The target is an OB-fold domain-containing protein from Burkholderia pseudomallei.

Target sequence: MAAQSGGGVVYASTTIFPKHGAAYNVALVSLNEGFRMMSTIVTDSADALAPGTPVQVDFDETDGMPRVIFRPLS

Starting nanobody, numbered sequentially along the chain: QVQLQESGGGLVQAGGSLRLSCAASGRIIIILGMGWYRQAPGKERELVATIIGDGGTDYADSVRGRFTIARDNAKNTVYLQMNSLNPEDTAVYYCNALLVRRGGRRPVFYWGQGTQVTVSS

Computed backbone of the complex, before any changes:
């Protein structure tokens, strides 16, 4: 799956609250190219997870390994 | 430590059906989502179907109405029922999961090795 621009919008997002530890985000992102993908959205704001919110691809690092994430453009 | 094991691929005639399975095993705290991607020769890997959270599902337009994704949470297993197969569905199908492993703090993607689906005309 190729995200030529790296941009898209939140298609669906949910937050999962385990009994202990931090809450987790899982989302479907609808890419500008017309494809959807599962990912996680990294944000400080719950409002940024609403469907239709513009997002851009980014990378962070977990346990020394890069992972693909999305960040809001708000 | 965490493994995704696919099964159910093979050769089938056009119009036929296959059911793929993918079991996640290992020290897993929580699975946030599971899904299926496919890659045909000369093409990029594309999302086929995904299931997140308590059962939110999504499908590629090319498979909608023909493929069904389902999850058995007790077995950490996702299934892809593929009906009305055509030669354009020929690809390697990869299971994917976003999960948190024991000892980890953040969700990480895991991928299976892939299973070949070949649809003959």
């Amino acid at each position: 799956m190729a995200a030529q621009s790296g941009g898209g919008v939140v298609y669906a997002s949910t937050t999962i609250f385990p009994k202990h530890g931090a809450a987790y985000n899982v989302a479907l992102v609808s890419l500008n190219e017309g494809f959807r993908m599962m990912s996680t959205i990294v944000t400080d704001s719950a409002d940024a997870l609403a469907p239709g919110t513009p997002v851009q691809v980014d990378f962070d690092e977990t346990d020394g390994m890069p992972r693909v994430i999305f960040r809001p453009l708000s | 430590q965490v493994q995704l094991q696919e099964s159910g691929g093979g050769l089938v005639q056009a119009g036929g059906s296959l059911r793929l399975s993918c079991a996640a095993s290992g020290r897993i705290i929580i699975i946030l989502g599971m899904g299926w991607y496919r890659q045909a020769p000369g093409k990029e890997r594309e999302l086929v179907a995904t299931i997140i959270g308590d059962g939110g599902t999504d499908y590629a337009d090319s498979v909608r109405g023909r493929f069904t994704i389902a999850r058995d949470n007790a077995k950490n297993t996702v299934y892809l029922q593929m009906n009305s197969l055509n030669p354009e569905d020929t690809a390697v199908y990869y299971c994917n999961a976003l999960l948190v492993r024991r000892g980890g703090r953040r969700p990480v993607f895991y991928w299976g090795q892939g299973t070949q689906v070949t649809v003959s005309s």

All structures and binding effects here are computed rather than measured, so they may be mistaken.

The first mutant changes the nanobody from D to G at position 58 and L to M at position 98, and is predicted to weaken binding. In the starting design, D58 in CDR2 forms a salt bridge with the target's R36 and packs against Y11 and L28, while L98 in CDR3 rests on the target's V26 and M38. The mutant has no reliable docked structure. Glycine cannot replace the lost side chain, a plausible cost, though methionine may contribute too. The starting design remains the current lead.

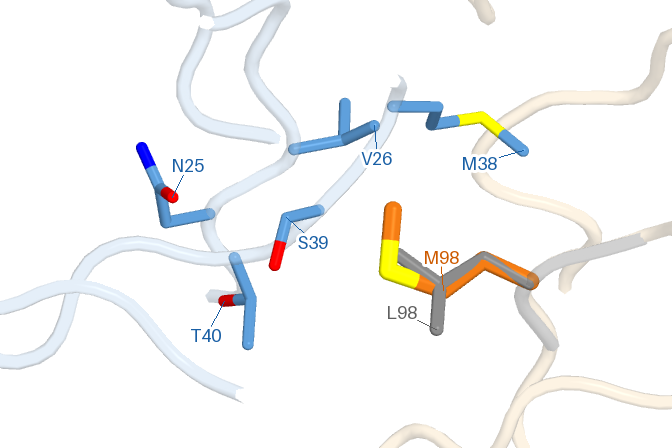
L to M at position 98, overlaid on the earlier pose near the target's V26 and M38, with the old side chain gray, the new one orange and target residues blue. Only one of the repeated predictions is pictured each time, with dashes for its possible hydrogen bonds; only those that persist from model to model count as bonds in the text.

With D to W at position 58 and V to H at position 108, the modelled interface improves. W58 gives up the salt bridge but still packs against the target's Y11, L28 and R36, and adds a hydrogen bond to Y11. In CDR3, V108 lay against the target's T62, whereas H108 hydrogen-bonds to D63 and packs against M65 and R67. The nanobody's Y59 loses a backbone hydrogen bond to R36, but its R64 is no longer close to that like charge. Either new ring could explain the gain, and both are carried into the current lead.

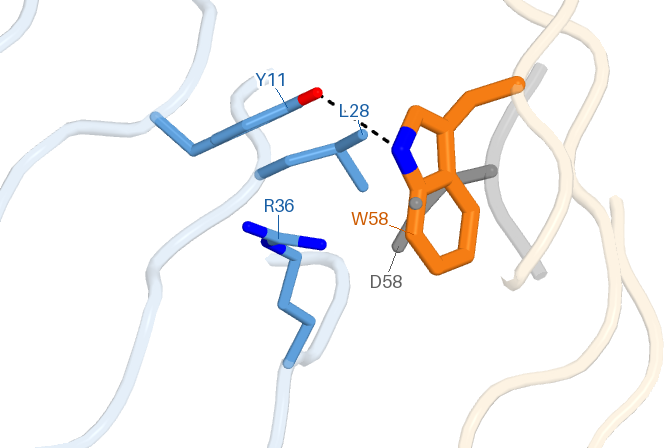
D to W at position 58, beside the target's Y11, L28 and R36.

Next come A to K at position 97 and P to Q at position 107, both in CDR3, which are predicted to weaken binding sharply. A97 only grazes the target's M38, but P107 packs against Y24 and makes a backbone hydrogen bond to R67. No convincing complex emerges. Losing proline may loosen the loop, and a long, charged lysine may fit poorly near methionine.

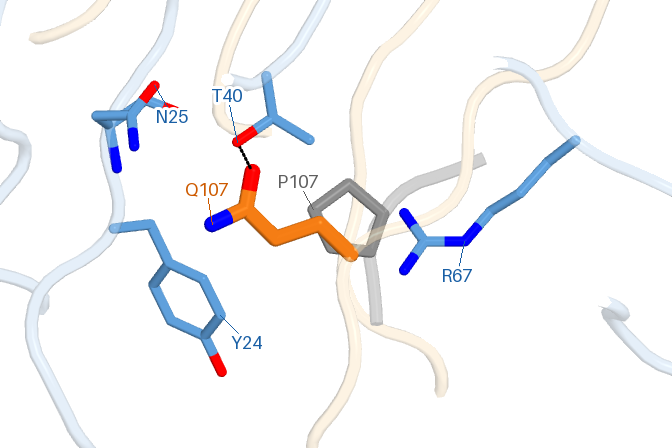
P to Q at position 107, with the target's Y24, N25, T40 and R67.

The modelled interface deteriorates badly with G to I at position 33 and G to R at position 104. These glycines make only glancing contact in the current lead, G33 in CDR1 with the target's M38 and G104 in CDR3 with D63. The mutant cannot be placed with confidence. Light contact need not mean spare room, since glycine can permit a close approach or an unusual backbone turn.

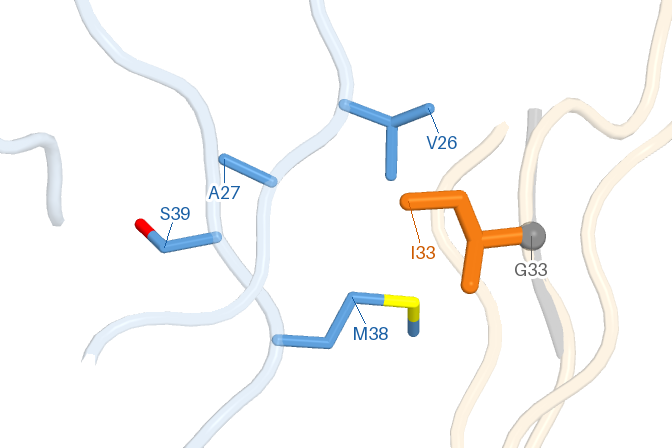
G to I at position 33, overlaid on the earlier pose near the target's V26, A27 and M38.

G to E at position 33, on its own, is predicted to weaken binding greatly. The light touch on the target's M38 gives way to an uncertain pose, and this time a single mutation is responsible. The likely reason is that the site has little room, especially for a charge facing the greasy V26 and M38.

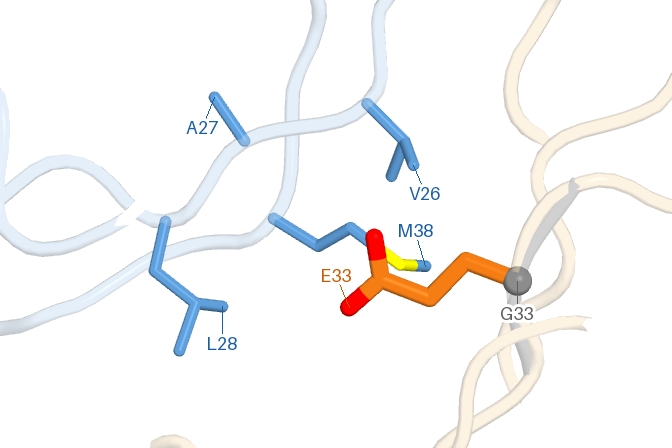
G to E at position 33, overlaid on the earlier pose beside the target's V26, L28 and M38.

Combining V to Y at position 100 with R to E at position 106 makes the modelled interface deteriorate steeply. In the current lead's CDR3, V100 packs against the target's Y24, and R106 lies along T62 and R67 with a backbone hydrogen bond to D63. Glutamate might seem a good partner for R67, yet no dependable pose results. The target's acidic D60 and D63 may repel it, or tyrosine may be too bulky beside Y24.

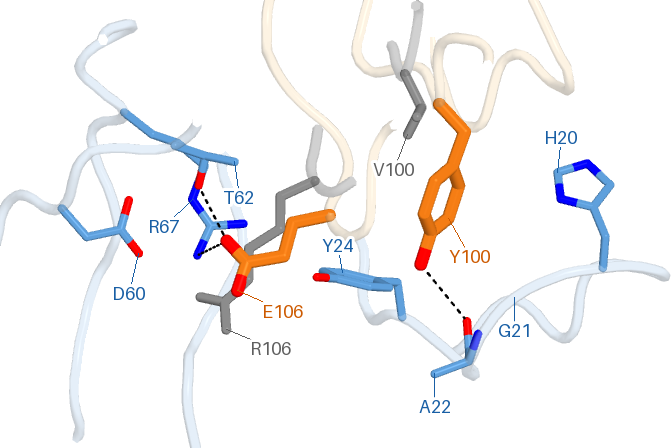
V to Y at position 100 and R to E at position 106, with the target's Y24, D60, T62 and R67.

G to P at position 53 leaves predicted binding about the same. This CDR2 glycine just brushes the target's I16. Proline packs against it more fully, and the nanobody's T50 picks up M38. The loop seems to tolerate a rigid residue here, but the added contacts bring no clear benefit, so the current lead keeps glycine.

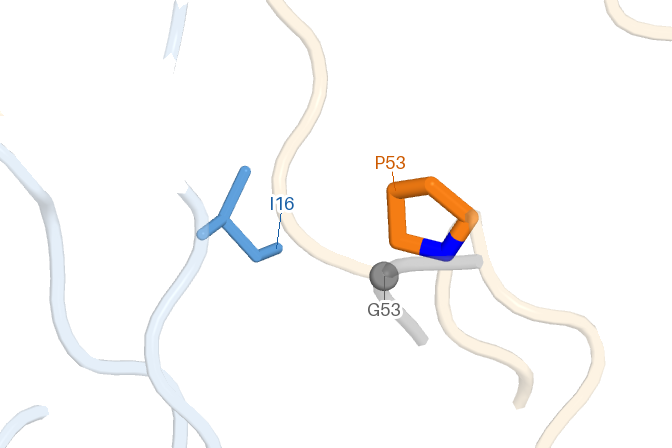
G to P at position 53, next to the target's I16.

The pairing of W to F at position 58 and R to L at position 106 is predicted to strengthen binding. F58 loses the hydrogen bond to the target's Y11 and the contact with R36, but packs against Y11, A12 and L28. L106 keeps arginine's packing on T62 and R67 and its backbone hydrogen bond to D63, without holding a positive charge next to R67. The nanobody's I52 and L98 also gain contact with M38. Relief of repulsion and a snugger ring are both plausible explanations, and both mutations join the current lead.

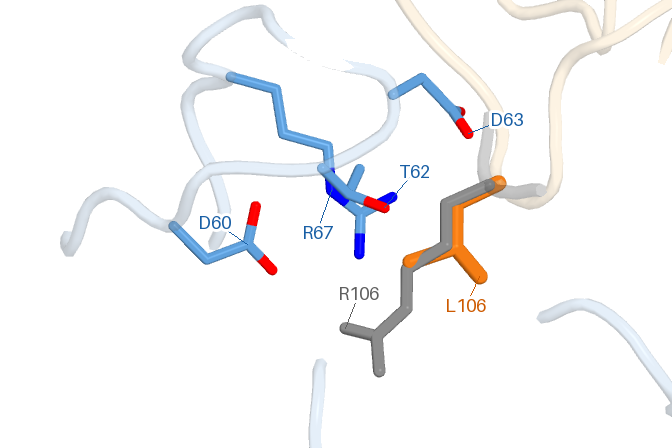
R to L at position 106, among the target's D60, T62, D63 and R67.

When V to L at position 100 is joined by L to Y at position 106, the modelled interface deteriorates. Locally, little changes: L100 still meets the target's Y24, and Y106 has the same partners as leucine. Farther away, the nanobody's F58 trades A12 for R36, and L98 loses M38. The larger side chains may nudge the whole nanobody, but their own contacts do not explain the decline.

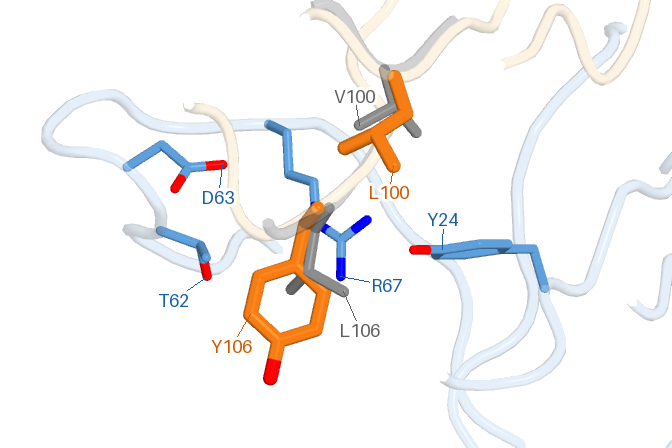
V to L at position 100 and L to Y at position 106, with the target's Y24, T62, D63 and R67.

A CDR2 mutant with T to R at position 50 and I to W at position 52 is predicted to bind much more weakly. T50 normally sits on the target's L28, and I52 on T14, V26 and M38. With both enlarged, there is no trustworthy pose. Arginine brings charge to a largely nonpolar patch, and tryptophan may overfill it.

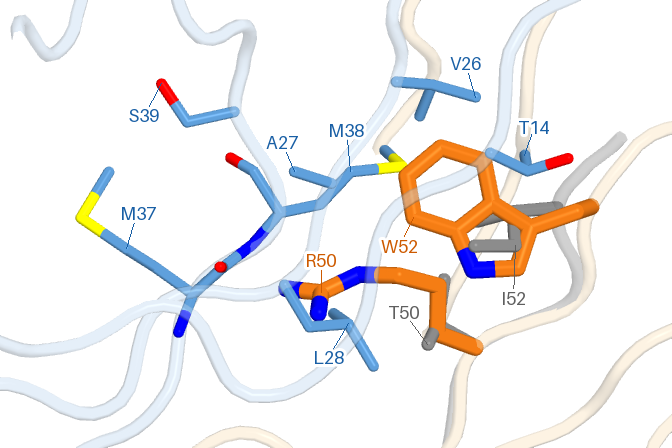
T to R at position 50 and I to W at position 52, overlaid on the earlier pose near the target's T14, V26, L28 and M38.

I to P at position 52 together with R to S at position 105 also has a large effect, and the modelled interface deteriorates. Besides I52's packing, this puts at risk the hydrogen bonds from CDR3's R105 to the target's T62 and, through the backbone, D63. The docking becomes uncertain. Proline could distort CDR2, while serine has far less reach than arginine.

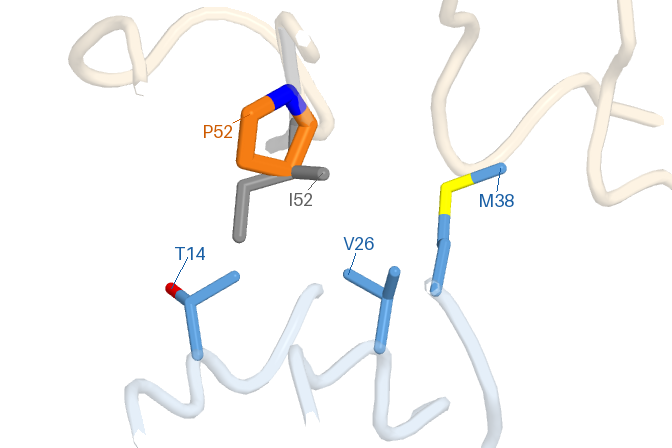
I to P at position 52, overlaid on the earlier pose by the target's T14, V26 and M38.

With just I to F at position 52, the modelled interface improves substantially. Phenylalanine keeps isoleucine's contacts with the target's T14 and V26, leaves M38, and extends over A27 and L28. Elsewhere in the nanobody, I30 gains the target's I16 and P18, and the framework residue L47 gains M37. A flat, nonpolar ring appears to fill this part of the target's strands better than a branched side chain. The gain belongs to this mutation alone, and F52 enters the current lead.

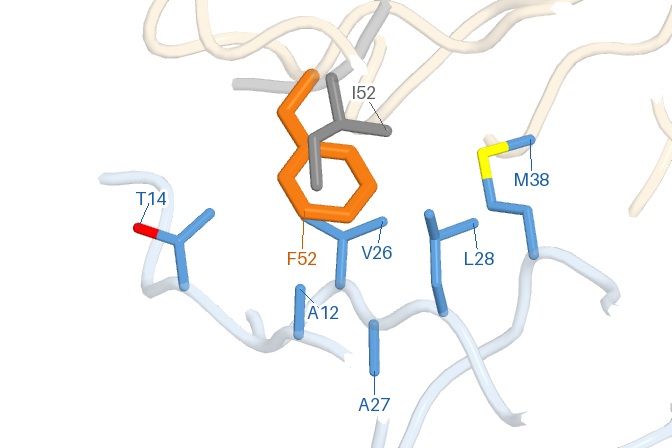
I to F at position 52, against the target's T14, V26, A27 and L28.

G to D at position 33 plus L to I at position 98 is predicted to weaken binding severely. The nanobody docks in a different pose. D33 meets the target's V68 where glycine skimmed M38, and I98 contacts M37 and V68 where leucine covered V26, M38 and S39. This fits the idea that position 33 lacks room in the original arrangement, although isoleucine's different branching could matter too.

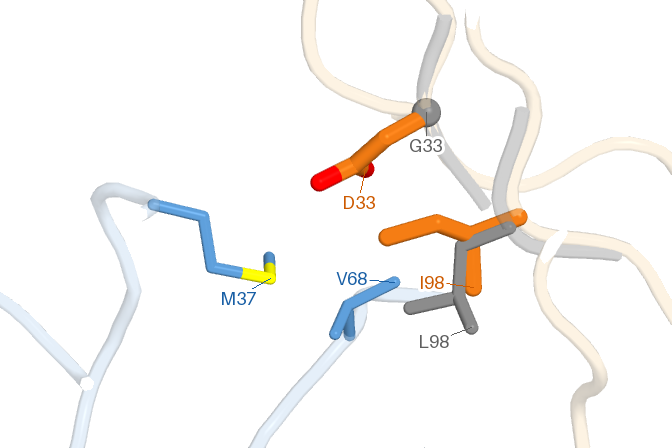
G to D at position 33 and L to I at position 98, with the earlier nanobody overlaid on the new pose near the target's M37 and V68.

The modelled interface deteriorates drastically after F to G at position 52 and L to S at position 98. In the current lead, these side chains both press on the target's V26 and between them cover much of the surrounding surface, including L28 and M38. No credible complex remains, probably because glycine and a small polar serine leave that hydrophobic patch unfilled.

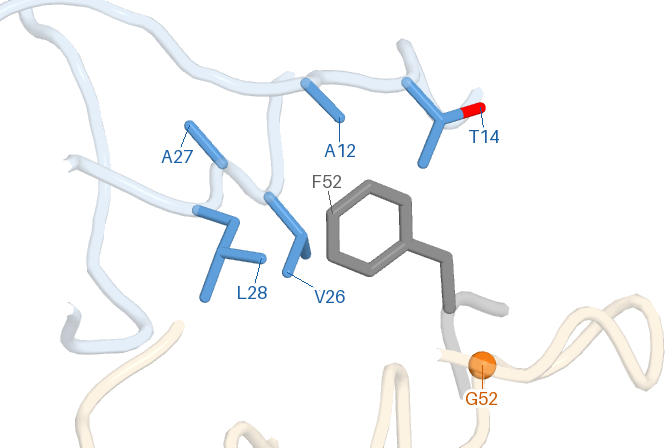
F to G at position 52, with the target's T14, V26, A27 and L28.

Changing F to L at position 52 and F to D at position 58 is predicted to weaken binding by a wide margin. Both rings touch the target's L28, and F58 also reaches A12. Without them the pose is unreliable. Leucine probably covers less surface than F52, and aspartate is a poor substitute for nonpolar packing. Still, the starting design docks with D58, so that residue alone need not prevent a complex.

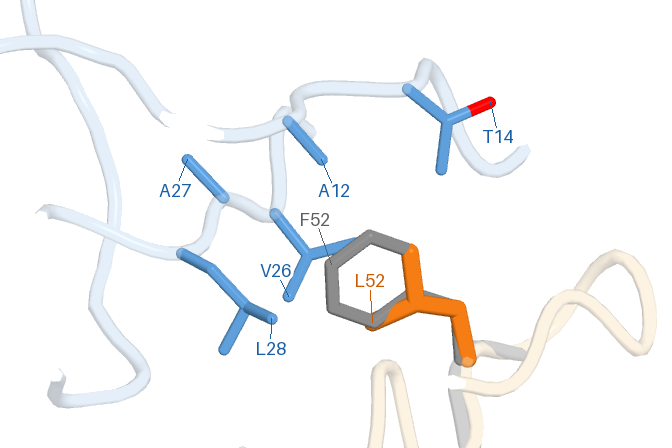
F to L at position 52, overlaid on the earlier pose near the target's T14, V26 and L28.

In CDR1, I to H at position 30 and L to P at position 32 cause the modelled interface to deteriorate markedly. H30 forms a hydrogen bond to the target's Y24, but gives up isoleucine's packing on I16, P18 and Y24. P32 retains leucine's partners, I16, Y24 and V26. The nanobody's CDR3 gains hydrogen bonds, while its L47, F52 and D54 lose packing on M37, A27 and T14, respectively. The new polar contacts apparently cannot repay the lost packing, and proline may also strain the loop.

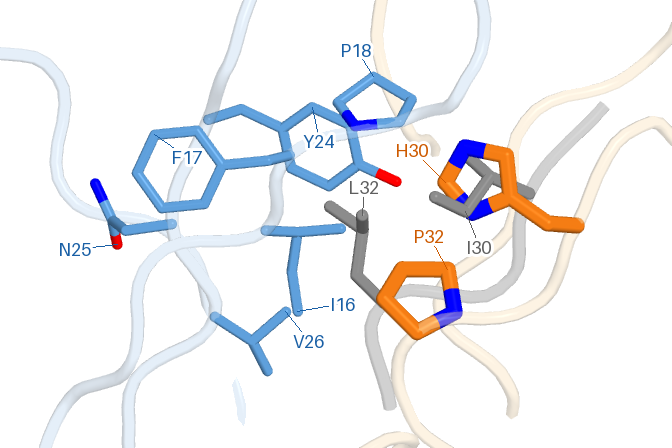
I to H at position 30 and L to P at position 32, beside the target's I16, P18, Y24 and V26.

Predicted binding weakens considerably with D to A at position 54 and F to V at position 58. D54 in CDR2 hydrogen-bonds to the target's T14 and packs against T14 and I16. Alanine cannot make that side-chain bond, and valine may be too short to span A12 and L28 as F58 does. The mutant has no well-defined pose, and either loss could be the cause.

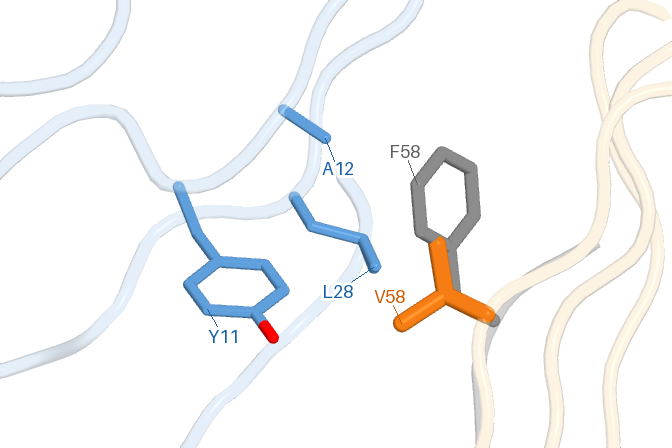
F to V at position 58, with the target's Y11, A12 and L28.

A mutant carrying I to W at position 30 and T to V at position 50 is predicted to weaken binding. W30 keeps the target's I16 and P18 but no longer packs on Y24, while V50 sits on L28 just as threonine does. The nanobody's F52 gains M38, but L47 loses M37 and L98 loses S39. Tryptophan may fit this spot less neatly than isoleucine, though valine's role cannot be separated.

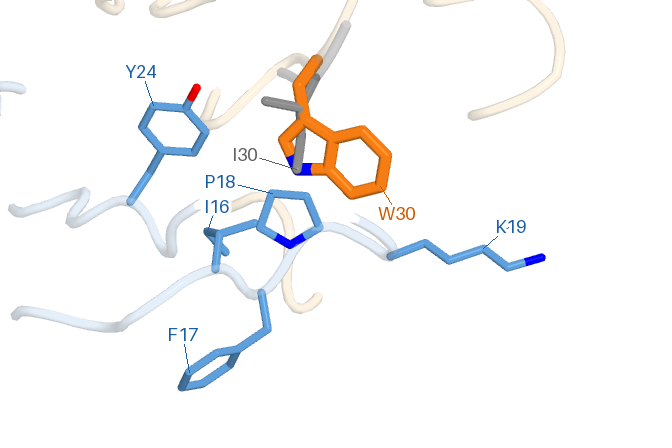
I to W at position 30, near the target's I16, P18 and Y24.

The best design overall is therefore the current lead, which differs from the start by F52, F58, L106 and H108. It has a confidently modelled interface and is predicted to bind much more strongly than the starting nanobody.

Final sequence: QVQLQESGGGLVQAGGSLRLSCAASGRIIIILGMGWYRQAPGKERELVATIFGDGGTFYADSVRGRFTIARDNAKNTVYLQMNSLNPEDTAVYYCNALLVRRGGRLPHFYWGQGTQVTVSS

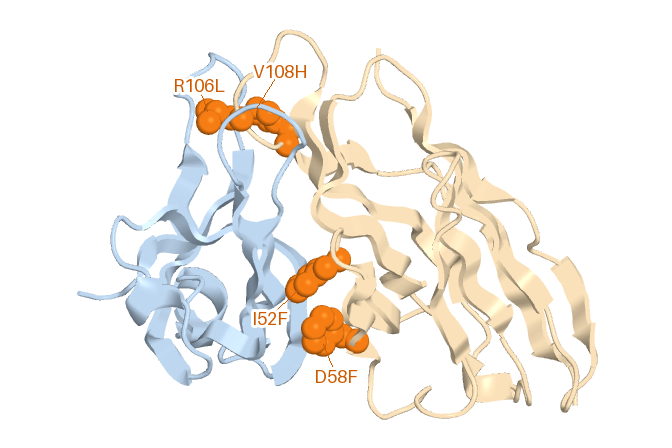
The final complex, with the target pale blue, the nanobody pale orange and the side chains that differ from the start as orange spheres.

For this target, the predictions favor well-fitted nonpolar side chains across the strands bearing its V26, L28 and M38. The clearest preference is phenylalanine at nanobody position 52. It is supported by another phenylalanine at 58, over the target's A12 and L28, and leucine at 98, over V26, M38 and S39. Around the target's I16, P18 and Y24, the favored design keeps the nanobody's aliphatic I30, L32 and V100.

At the target's loop around D63 and the neighboring R67, the predictions favor an uncharged leucine at nanobody position 106, proline at 107 and a hydrogen-bonding histidine at 108. The nanobody's D54 supplies another polar anchor, to the target's T14. These preferences, like most beyond positions 33 and 52, rest on paired mutations and are less certain individually.

The predictions favor keeping glycine at nanobody position 33, and disfavor placing charge against the hydrophobic patch or shrinking the side chains that cover it. Extra bulk is no general remedy either, since mutants with tryptophan at 30 or 52, or tyrosine at 100 or 106, all fare worse. A new hydrogen bond is best added where it leaves the nonpolar packing intact.